Researcher: How does a binder hold a surface that mixes exposed backbone, needing hydrogen-bond partners, with hydrophobic side chains and charged loops? That is the problem facing this 94-residue minibinder against a Streptomyces peptidase inhibitor family I36 protein.

The target is: MRMTRTALAGLAAGAAVAATIALPGTASAAPSGCLEEYICFYSGKDYSGDRCIWSQADPDWQKGNIKCSWADDKNVKSVFNNGTGSTFSGVAYYLEKDYKDRVGCTKQGKGGNLAGTYKVRSHRWIDGSCGS

The starting binder is: QRVRLRSGGAFSVELELDLDPGESPRERARAIAAALAEAARADWDREQRKRGNKNNDPEQKRQYVRAVARLAARALAKVLGLPPEERRRMLRLL

Structure prediction before any mutation:
Amino acid sequence: MRMTRTALAGLAAGAAVAATIALPGTASAAPSGCLEEYICFYSGKDYSGDRCIWSQADPDWQKGNIKCSWADDKNVKSVFNNGTGSTFSGVAYYLEKDYKDRVGCTKQGKGGNLAGTYKVRSHRWIDGSCGS
Amino acid sequence: QRVRLRSGGAFSVELELDLDPGESPRERARAIAAALAEAARADWDREQRKRGNKNNDPEQKRQYVRAVARLAARALAKVLGLPPEERRRMLRLL
């Protein structure tokens, strides 16, 4: 997926060269907008609907600097973990703030749909068991 | 000069660069950083429209825009052969 913006207006006498450059390390297993090193949560299946993204843990999605306002009312239905490296096994996510009541974990480089009805309230990277 | 940067479908940034040989590396880094930030904001807006999202959490947008602009800056600096100091300056501004 791509978005294109042209800033040039009016008559231009100069030569315009359009070049498309593929960025390294970006083979697309990740959904559009789920950037490298981010965890991405979605209100719809198959990475559809509303989205919230983080590059760090968040103990309370409804307070603090980064919020995910829709998750107060909507279930998280899919998750993609675009993390790399081996320091962490994955991202765990929880029904309550402060990492209480873990309902899932998504391994580094993996994603999928959630079967349950979960209004997620916090998440963090973990180095323990992420499950299957 | 127009440059389009793509990340395998994760994002696509296009910007128009008016490279002036008389500009200092500092001036050029500032101009490119501003153009990249604007292009990253456009990518966010386009993505939101595609999703039909009305999510207006401003920090969600800020972290996305910063991340896209920084990825594009690294790629652009390599393509244009910019000196390492100019690359660092662009990243500090983003």

Modeller: It pairs its first strand with a target strand, while its second strand, two helices and a loop meet the neighbouring surface. All structures and outcomes here are computed, so experiments might show something different.

Researcher: In the first trial, how does mutating the binder's Glu14 to Tyr affect the favourability of binding?

Modeller: Predicted favourability goes down. Glu14, on the second strand, has no lasting target contact, and the variant cannot be placed reliably, so contacts do not explain the loss. The starting design remains the incumbent, our best so far.

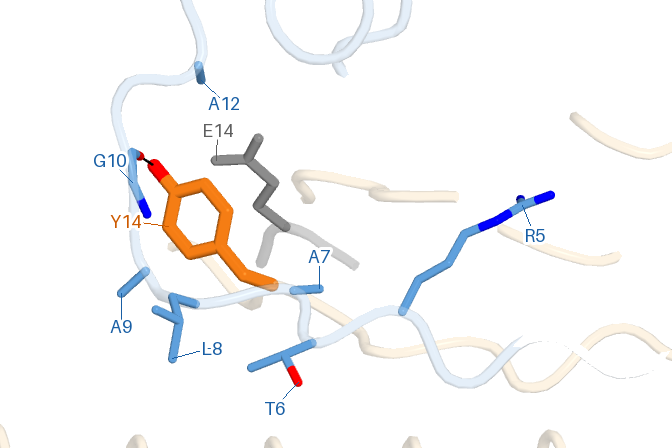
Glu14 to Tyr, with the old side chain gray, the new one orange and target residues, including Arg5, Thr6 and Leu8, blue. Only one of the repeated predictions is pictured each time, with dashes for its possible hydrogen bonds; the description keeps to bonds found in a majority of the models.

Researcher: Does Ala42 to Pro help or hurt?

Modeller: It is predicted to hurt badly, so alanine stays. Ala42 has no steady partner on the target, but it lies within the first helix, which proline probably disrupts. The variant has no dependable bound position.

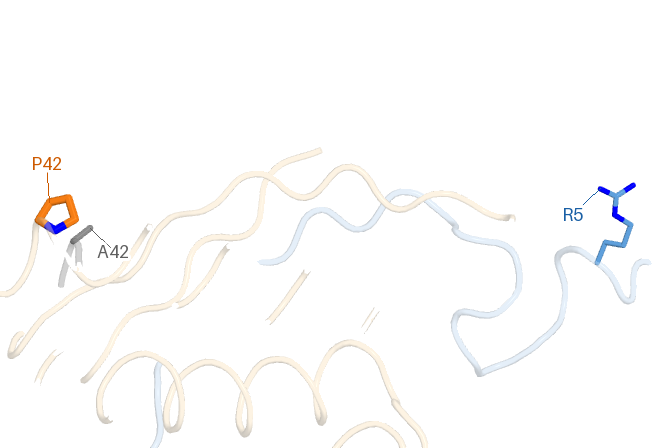
Ala42 to Pro, shown with target Arg5.

Researcher: Does Glu59 to Gln weaken or strengthen the grip?

Modeller: It greatly strengthens the predicted grip, giving a new incumbent. Both side chains rest against target Asn65 and Ile66 from the second helix, though the binder shifts. A neutral amide may be cheaper to shield from water there than a carboxylate.

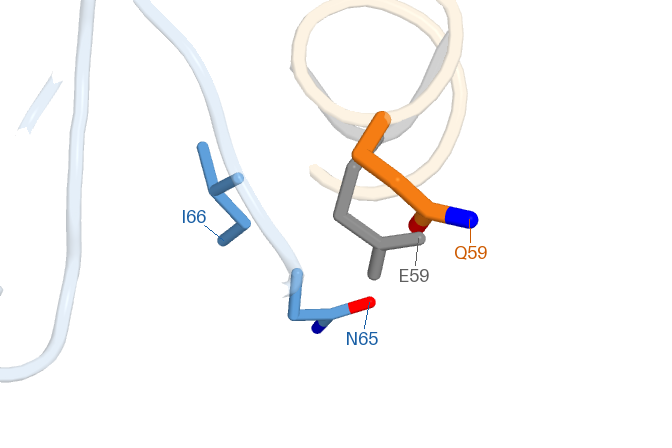
Glu59 to Gln, with target Asn65 and Ile66.

Researcher: How does binding favourability respond to Glu47 to Lys?

Modeller: It falls sharply in the prediction, and glutamate stays. Glu47, in the first helix, hydrogen-bonds to target Ser32 and forms a salt bridge with target Arg51. Lysine would plausibly turn that attraction into repulsion, and no convincing complex emerges.

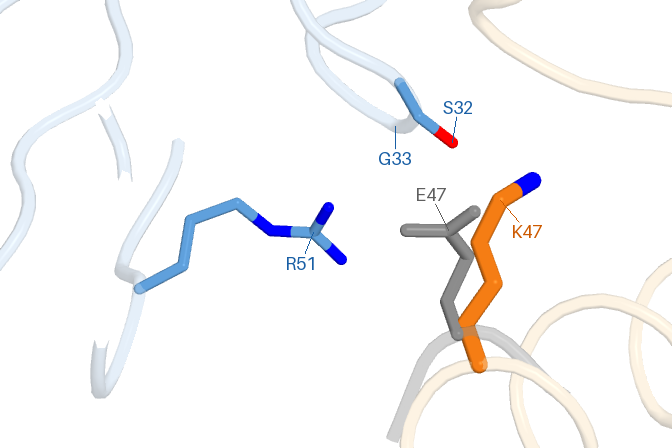
Glu47 to Lys, overlaid on the earlier pose, with target Ser32, Gly33 and Arg51.

Researcher: Is Asn55 to Phe a help or a hindrance?

Modeller: Neither, as modelled, so the incumbent stands. This loop asparagine only grazes target Ser69 and Trp70. Phenylalanine lies against both, plus target Asp50 and Lys74, but covering charged groups may cancel what the extra packing earns.

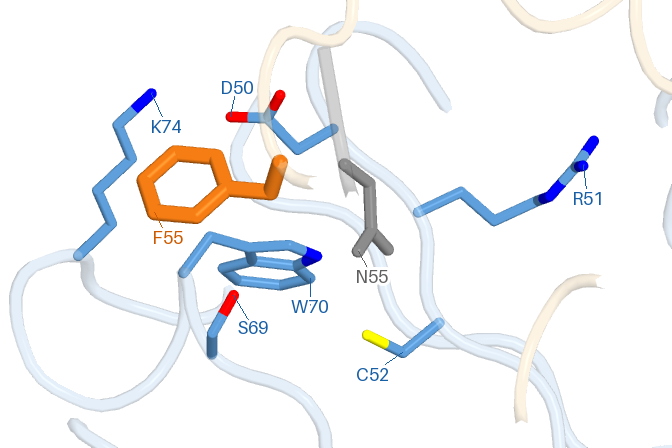
Asn55 to Phe, with target Asp50, Ser69, Trp70 and Lys74.

Researcher: What does Arg4 to Ile do to the grip?

Modeller: The predicted grip is essentially unchanged, and arginine stays. Arg4 pairs its backbone with target Ile21, and isoleucine pairs with target Ala19 as well. These are main-chain hydrogen bonds, which may be why either side chain serves.

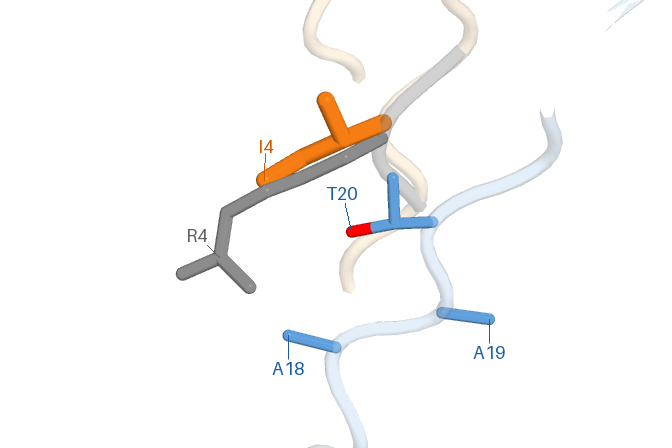
Arg4 to Ile, with target Ala18, Ala19 and Thr20.

Researcher: Does Ala10 to Val make binding more or less favourable?

Modeller: More favourable, by prediction, and it becomes the incumbent. The backbone hydrogen bond to target Gly33 survives a shift in pose, while valine adds packing against target Ala30, Gly33 and Leu35. Its branched side chain suits a strand and probably fills space that alanine leaves open.

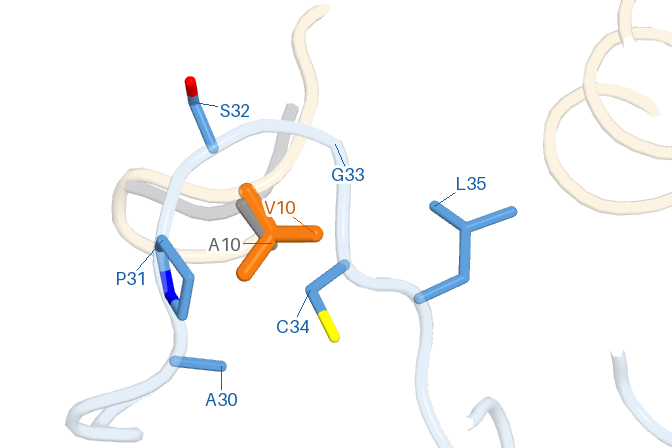
Ala10 to Val, with target Ala30, Gly33 and Leu35.

Researcher: Does Arg6 to Glu help or hurt?

Modeller: Neither, in the prediction, so it is not adopted in this trial. It removes a positive charge near target Arg2, along with packing against that residue, and the binder's Val10 now touches target Cys34. Contact with target Thr20 and backbone bonds to target Ile21 and Leu23 persist, and seem to matter more than the charge.

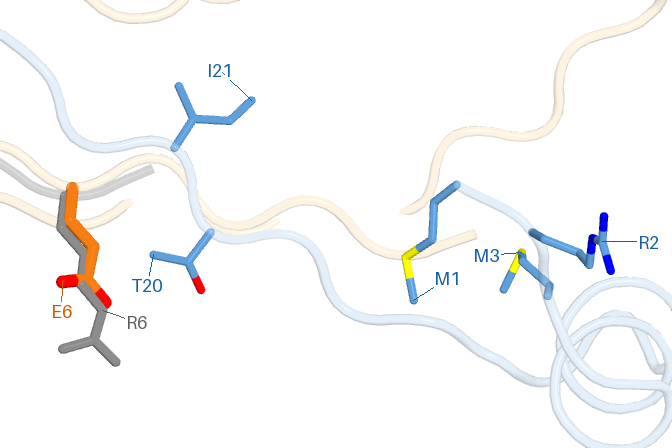
Arg6 to Glu, with target Arg2, Thr20 and Ile21.

Researcher: Does Gln63 to Leu tighten or loosen the hold?

Modeller: It loosens the modelled hold severely and is dropped. Gln63, in the second helix, hydrogen-bonds to the backbone of target Ile53. Leucine touches target Tyr38, Ile53 and Ile66 but cannot supply that bond. The binder moves, and its Arg2 and Arg4 lose backbone pairing with target Ala19 and Ile21, suggesting that the glutamine helps align the whole interface.

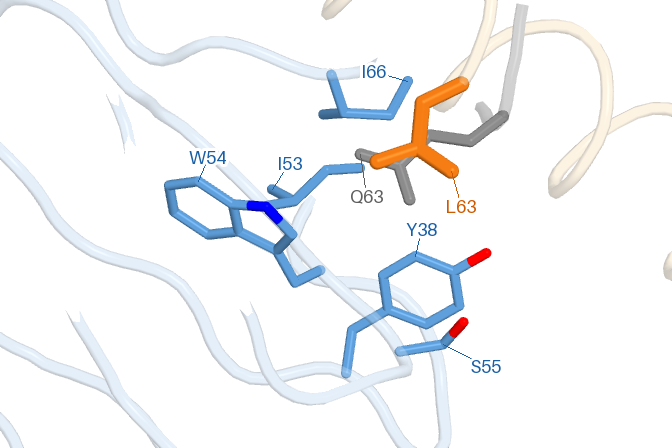
Gln63 to Leu, with target Tyr38, Ile53 and Ile66.

Researcher: How is favourability affected by Arg6 to Glu together with Asn53 to Asp?

Modeller: It is predicted to rise, and both enter the incumbent. Glu6 keeps the strand pairing, while Asp53, in the loop, gains a hydrogen bond to the backbone of target Arg51 despite sitting near the negative target Asp50. Packing also rearranges, with the binder's Phe11 gaining target Leu35 and its Leu5 losing target Leu23. Since Glu6 alone makes no difference, the benefit probably comes from Asp53 or the combination.

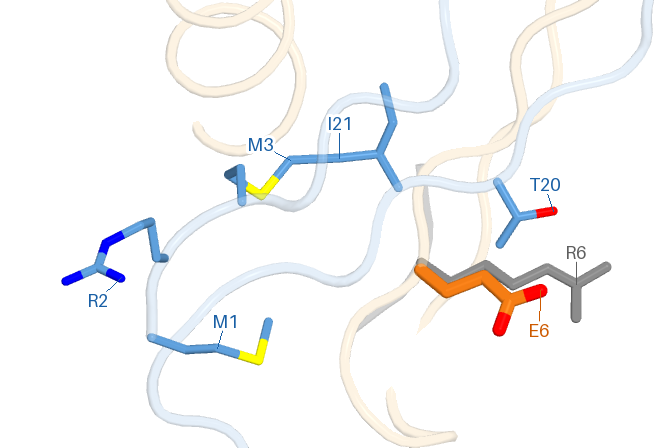
Arg6 to Glu, with target Met1, Arg2, Thr20 and Ile21.

Researcher: Do Gln60 to Val and Tyr64 to His together help or hurt?

Modeller: They are predicted to hurt greatly, and neither is kept. Gln60 hydrogen-bonds to the backbones of target Ile53 and Lys67, while Tyr64 covers target Gly33, Leu35 and Ile53. Valine lacks the amide, and histidine is smaller and more polar than tyrosine. The variant's placement is uncertain, and either mutation could be responsible.

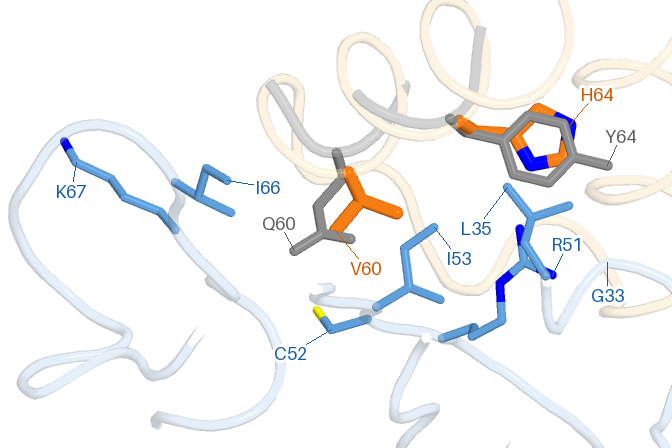
Gln60 to Val and Tyr64 to His, overlaid on the earlier pose, with target Leu35, Ile53 and Lys67.

Researcher: Is the grip stronger or weaker with Glu47 to Leu plus Asp57 to Glu?

Modeller: Weaker, as computed, so the incumbent stands. Leucine still touches target Ser32 but gives up the hydrogen bond to it and the salt bridge to target Arg51. The longer Glu57 keeps target Lys67 and a hydrogen bond to target Ser69, yet loses the bond to that serine's backbone. New hydrogen bonds elsewhere apparently do not compensate, and the two effects cannot be separated.

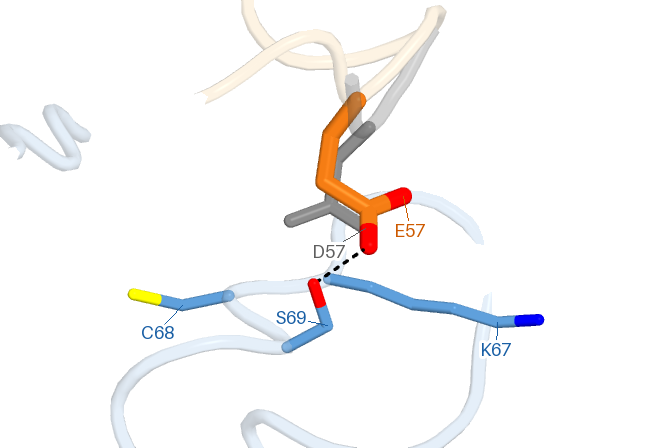
Asp57 to Glu, with target Lys67, Cys68 and Ser69.

Researcher: What happens to favourability with Lys50 to Tyr?

Modeller: It is predicted to drop, so lysine stays. Lys50 reaches from the first helix to hydrogen-bond with target Ser32, whereas tyrosine finds no consistent partner. Losing that bond is the likely cost.

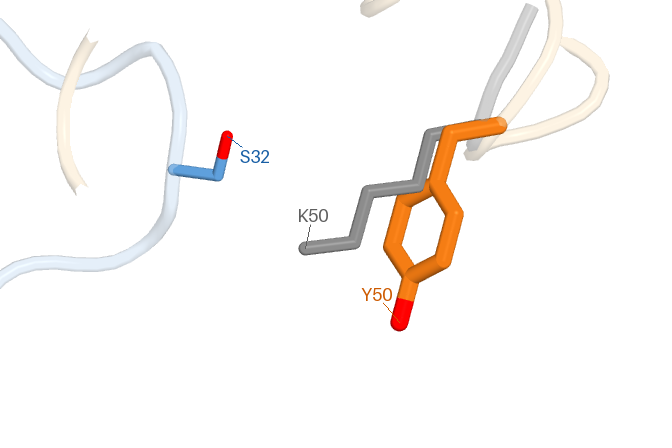
Lys50 to Tyr, with target Ser32.

Researcher: Does Leu71 to Arg help or hurt?

Modeller: It helps predicted binding and joins the incumbent. Leu71, in the second helix, makes no sustained target contact, while arginine hydrogen-bonds to the backbone of target Glu36. Its length and donor groups probably let it reach a carbonyl that leucine cannot use. Meanwhile, the binder's Leu5 replaces its Ser7 against target Leu23.

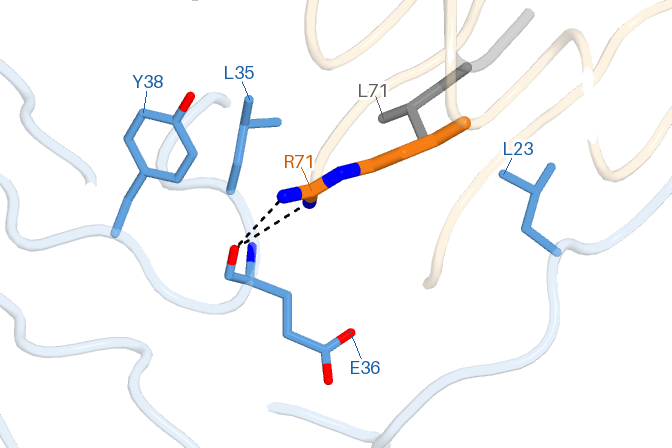
Leu71 to Arg, with target Leu23, Leu35, Glu36 and Tyr38.

Researcher: Does returning Glu6 to Arg weaken or strengthen the grip?

Modeller: Neither, the expected grip is about the same, and Glu6 stays. Both residues touch target Thr20 and pair with the backbones of target Ile21 and Leu23. This supports Asp53 as the useful half of the earlier pair.

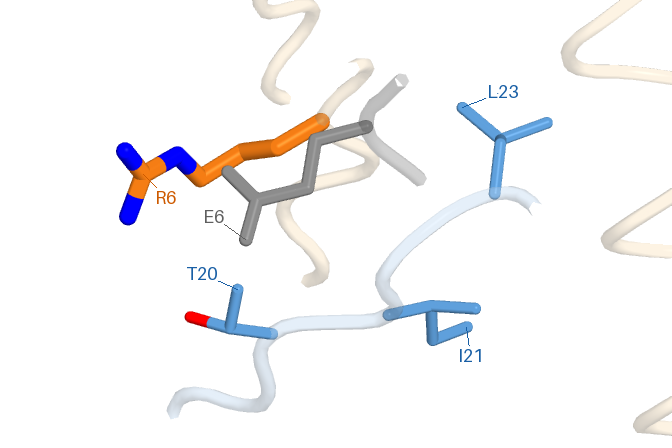
Glu6 to Arg, with target Thr20, Ile21 and Leu23.

Researcher: How does Ala72 to Ile affect favourability?

Modeller: Computed favourability declines, so alanine is retained. Ala72 just brushes target Leu23, and isoleucine holds no contact. The binder shifts, separating its Ala75 from target Leu23 and its Glu6 from target Thr20. The bulkier, branched residue may disturb how the second helix sits.

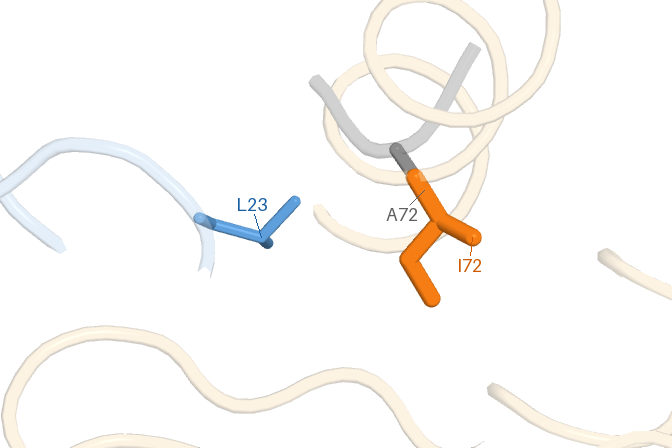
Ala72 to Ile, with target Leu23.

Researcher: Is Arg71 to Pro helpful or harmful?

Modeller: Very harmful, in the prediction, and arginine stays. Proline cannot offer arginine's hydrogen bond to target Glu36, and no reliable pose is found. Leucine also lacks that bond yet is tolerated, so distortion of the helix probably adds to the damage.

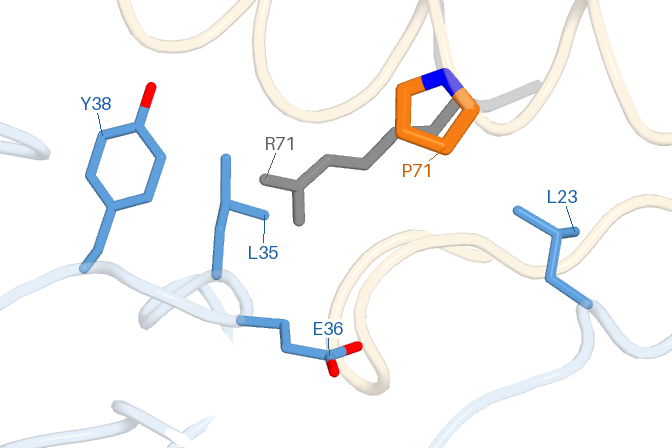
Arg71 to Pro, overlaid on the earlier pose, with target Leu35, Glu36 and Tyr38.

Researcher: Do Leu5 to Ala and Glu6 to Arg together strengthen or weaken the grip?

Modeller: They weaken the predicted grip and are dropped. Leu5 lies against target Ile21 and Leu23, but in the shifted variant neither mutated position keeps a steady contact. The binder's Val10 also loses its bond to target Gly33, and its Glu47 the salt bridge to target Arg51. Since Glu6 to Arg alone is neutral, removing the leucine is the likelier cause.

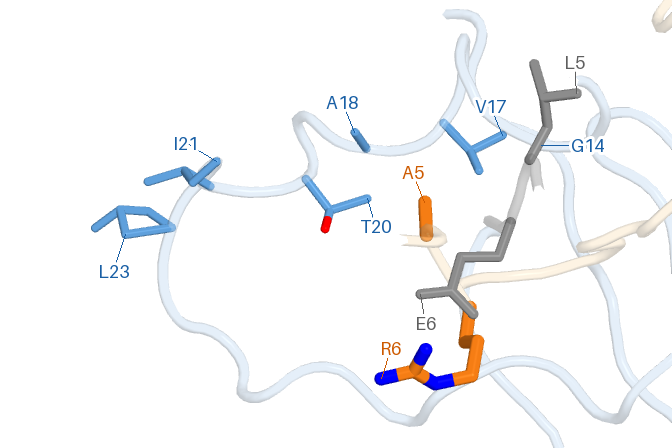
Leu5 to Ala and Glu6 to Arg, with target Thr20, Ile21 and Leu23.

Researcher: Which design is best overall?

Modeller: The incumbent carrying Arg6 to Glu, Ala10 to Val, Asn53 to Asp, Glu59 to Gln and Leu71 to Arg. It is predicted to bind far better than the start, with a confidently modelled interface.

Its sequence is: QRVRLESGGVFSVELELDLDPGESPRERARAIAAALAEAARADWDREQRKRGDKNNDPQQKRQYVRAVARRAARALAKVLGLPPEERRRMLRLL

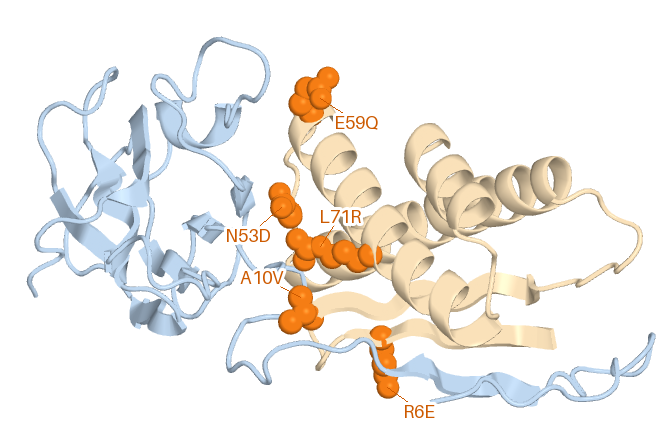
The whole final complex, with the target pale blue, the binder pale orange and side chains that differ from the start as orange spheres.

Researcher: What does this target want from a binder?

Modeller: The predictions favour a strand whose backbone pairs with target Ala19, Ile21 and Leu23, with some freedom of side chain at binder positions 4 and 6. Beside it, they favour hydrophobic cover for target Ile21, Leu23 and Leu35, supplied by the binder's Leu5, Val10, Phe11 and Tyr64.

Elsewhere they favour polar side chains that reach target backbone, as the binder's Asp53, Asp57, Gln60, Gln63 and Arg71 do, although the evidence for the first three comes from paired mutations. They also prefer neutral glutamine at binder position 59, an acid at 47 facing target Arg51, and lysine at 50 for target Ser32. They argue against proline in the helices, extra bulk at binder position 72, and trading a well-placed hydrogen bond for more hydrophobic contact.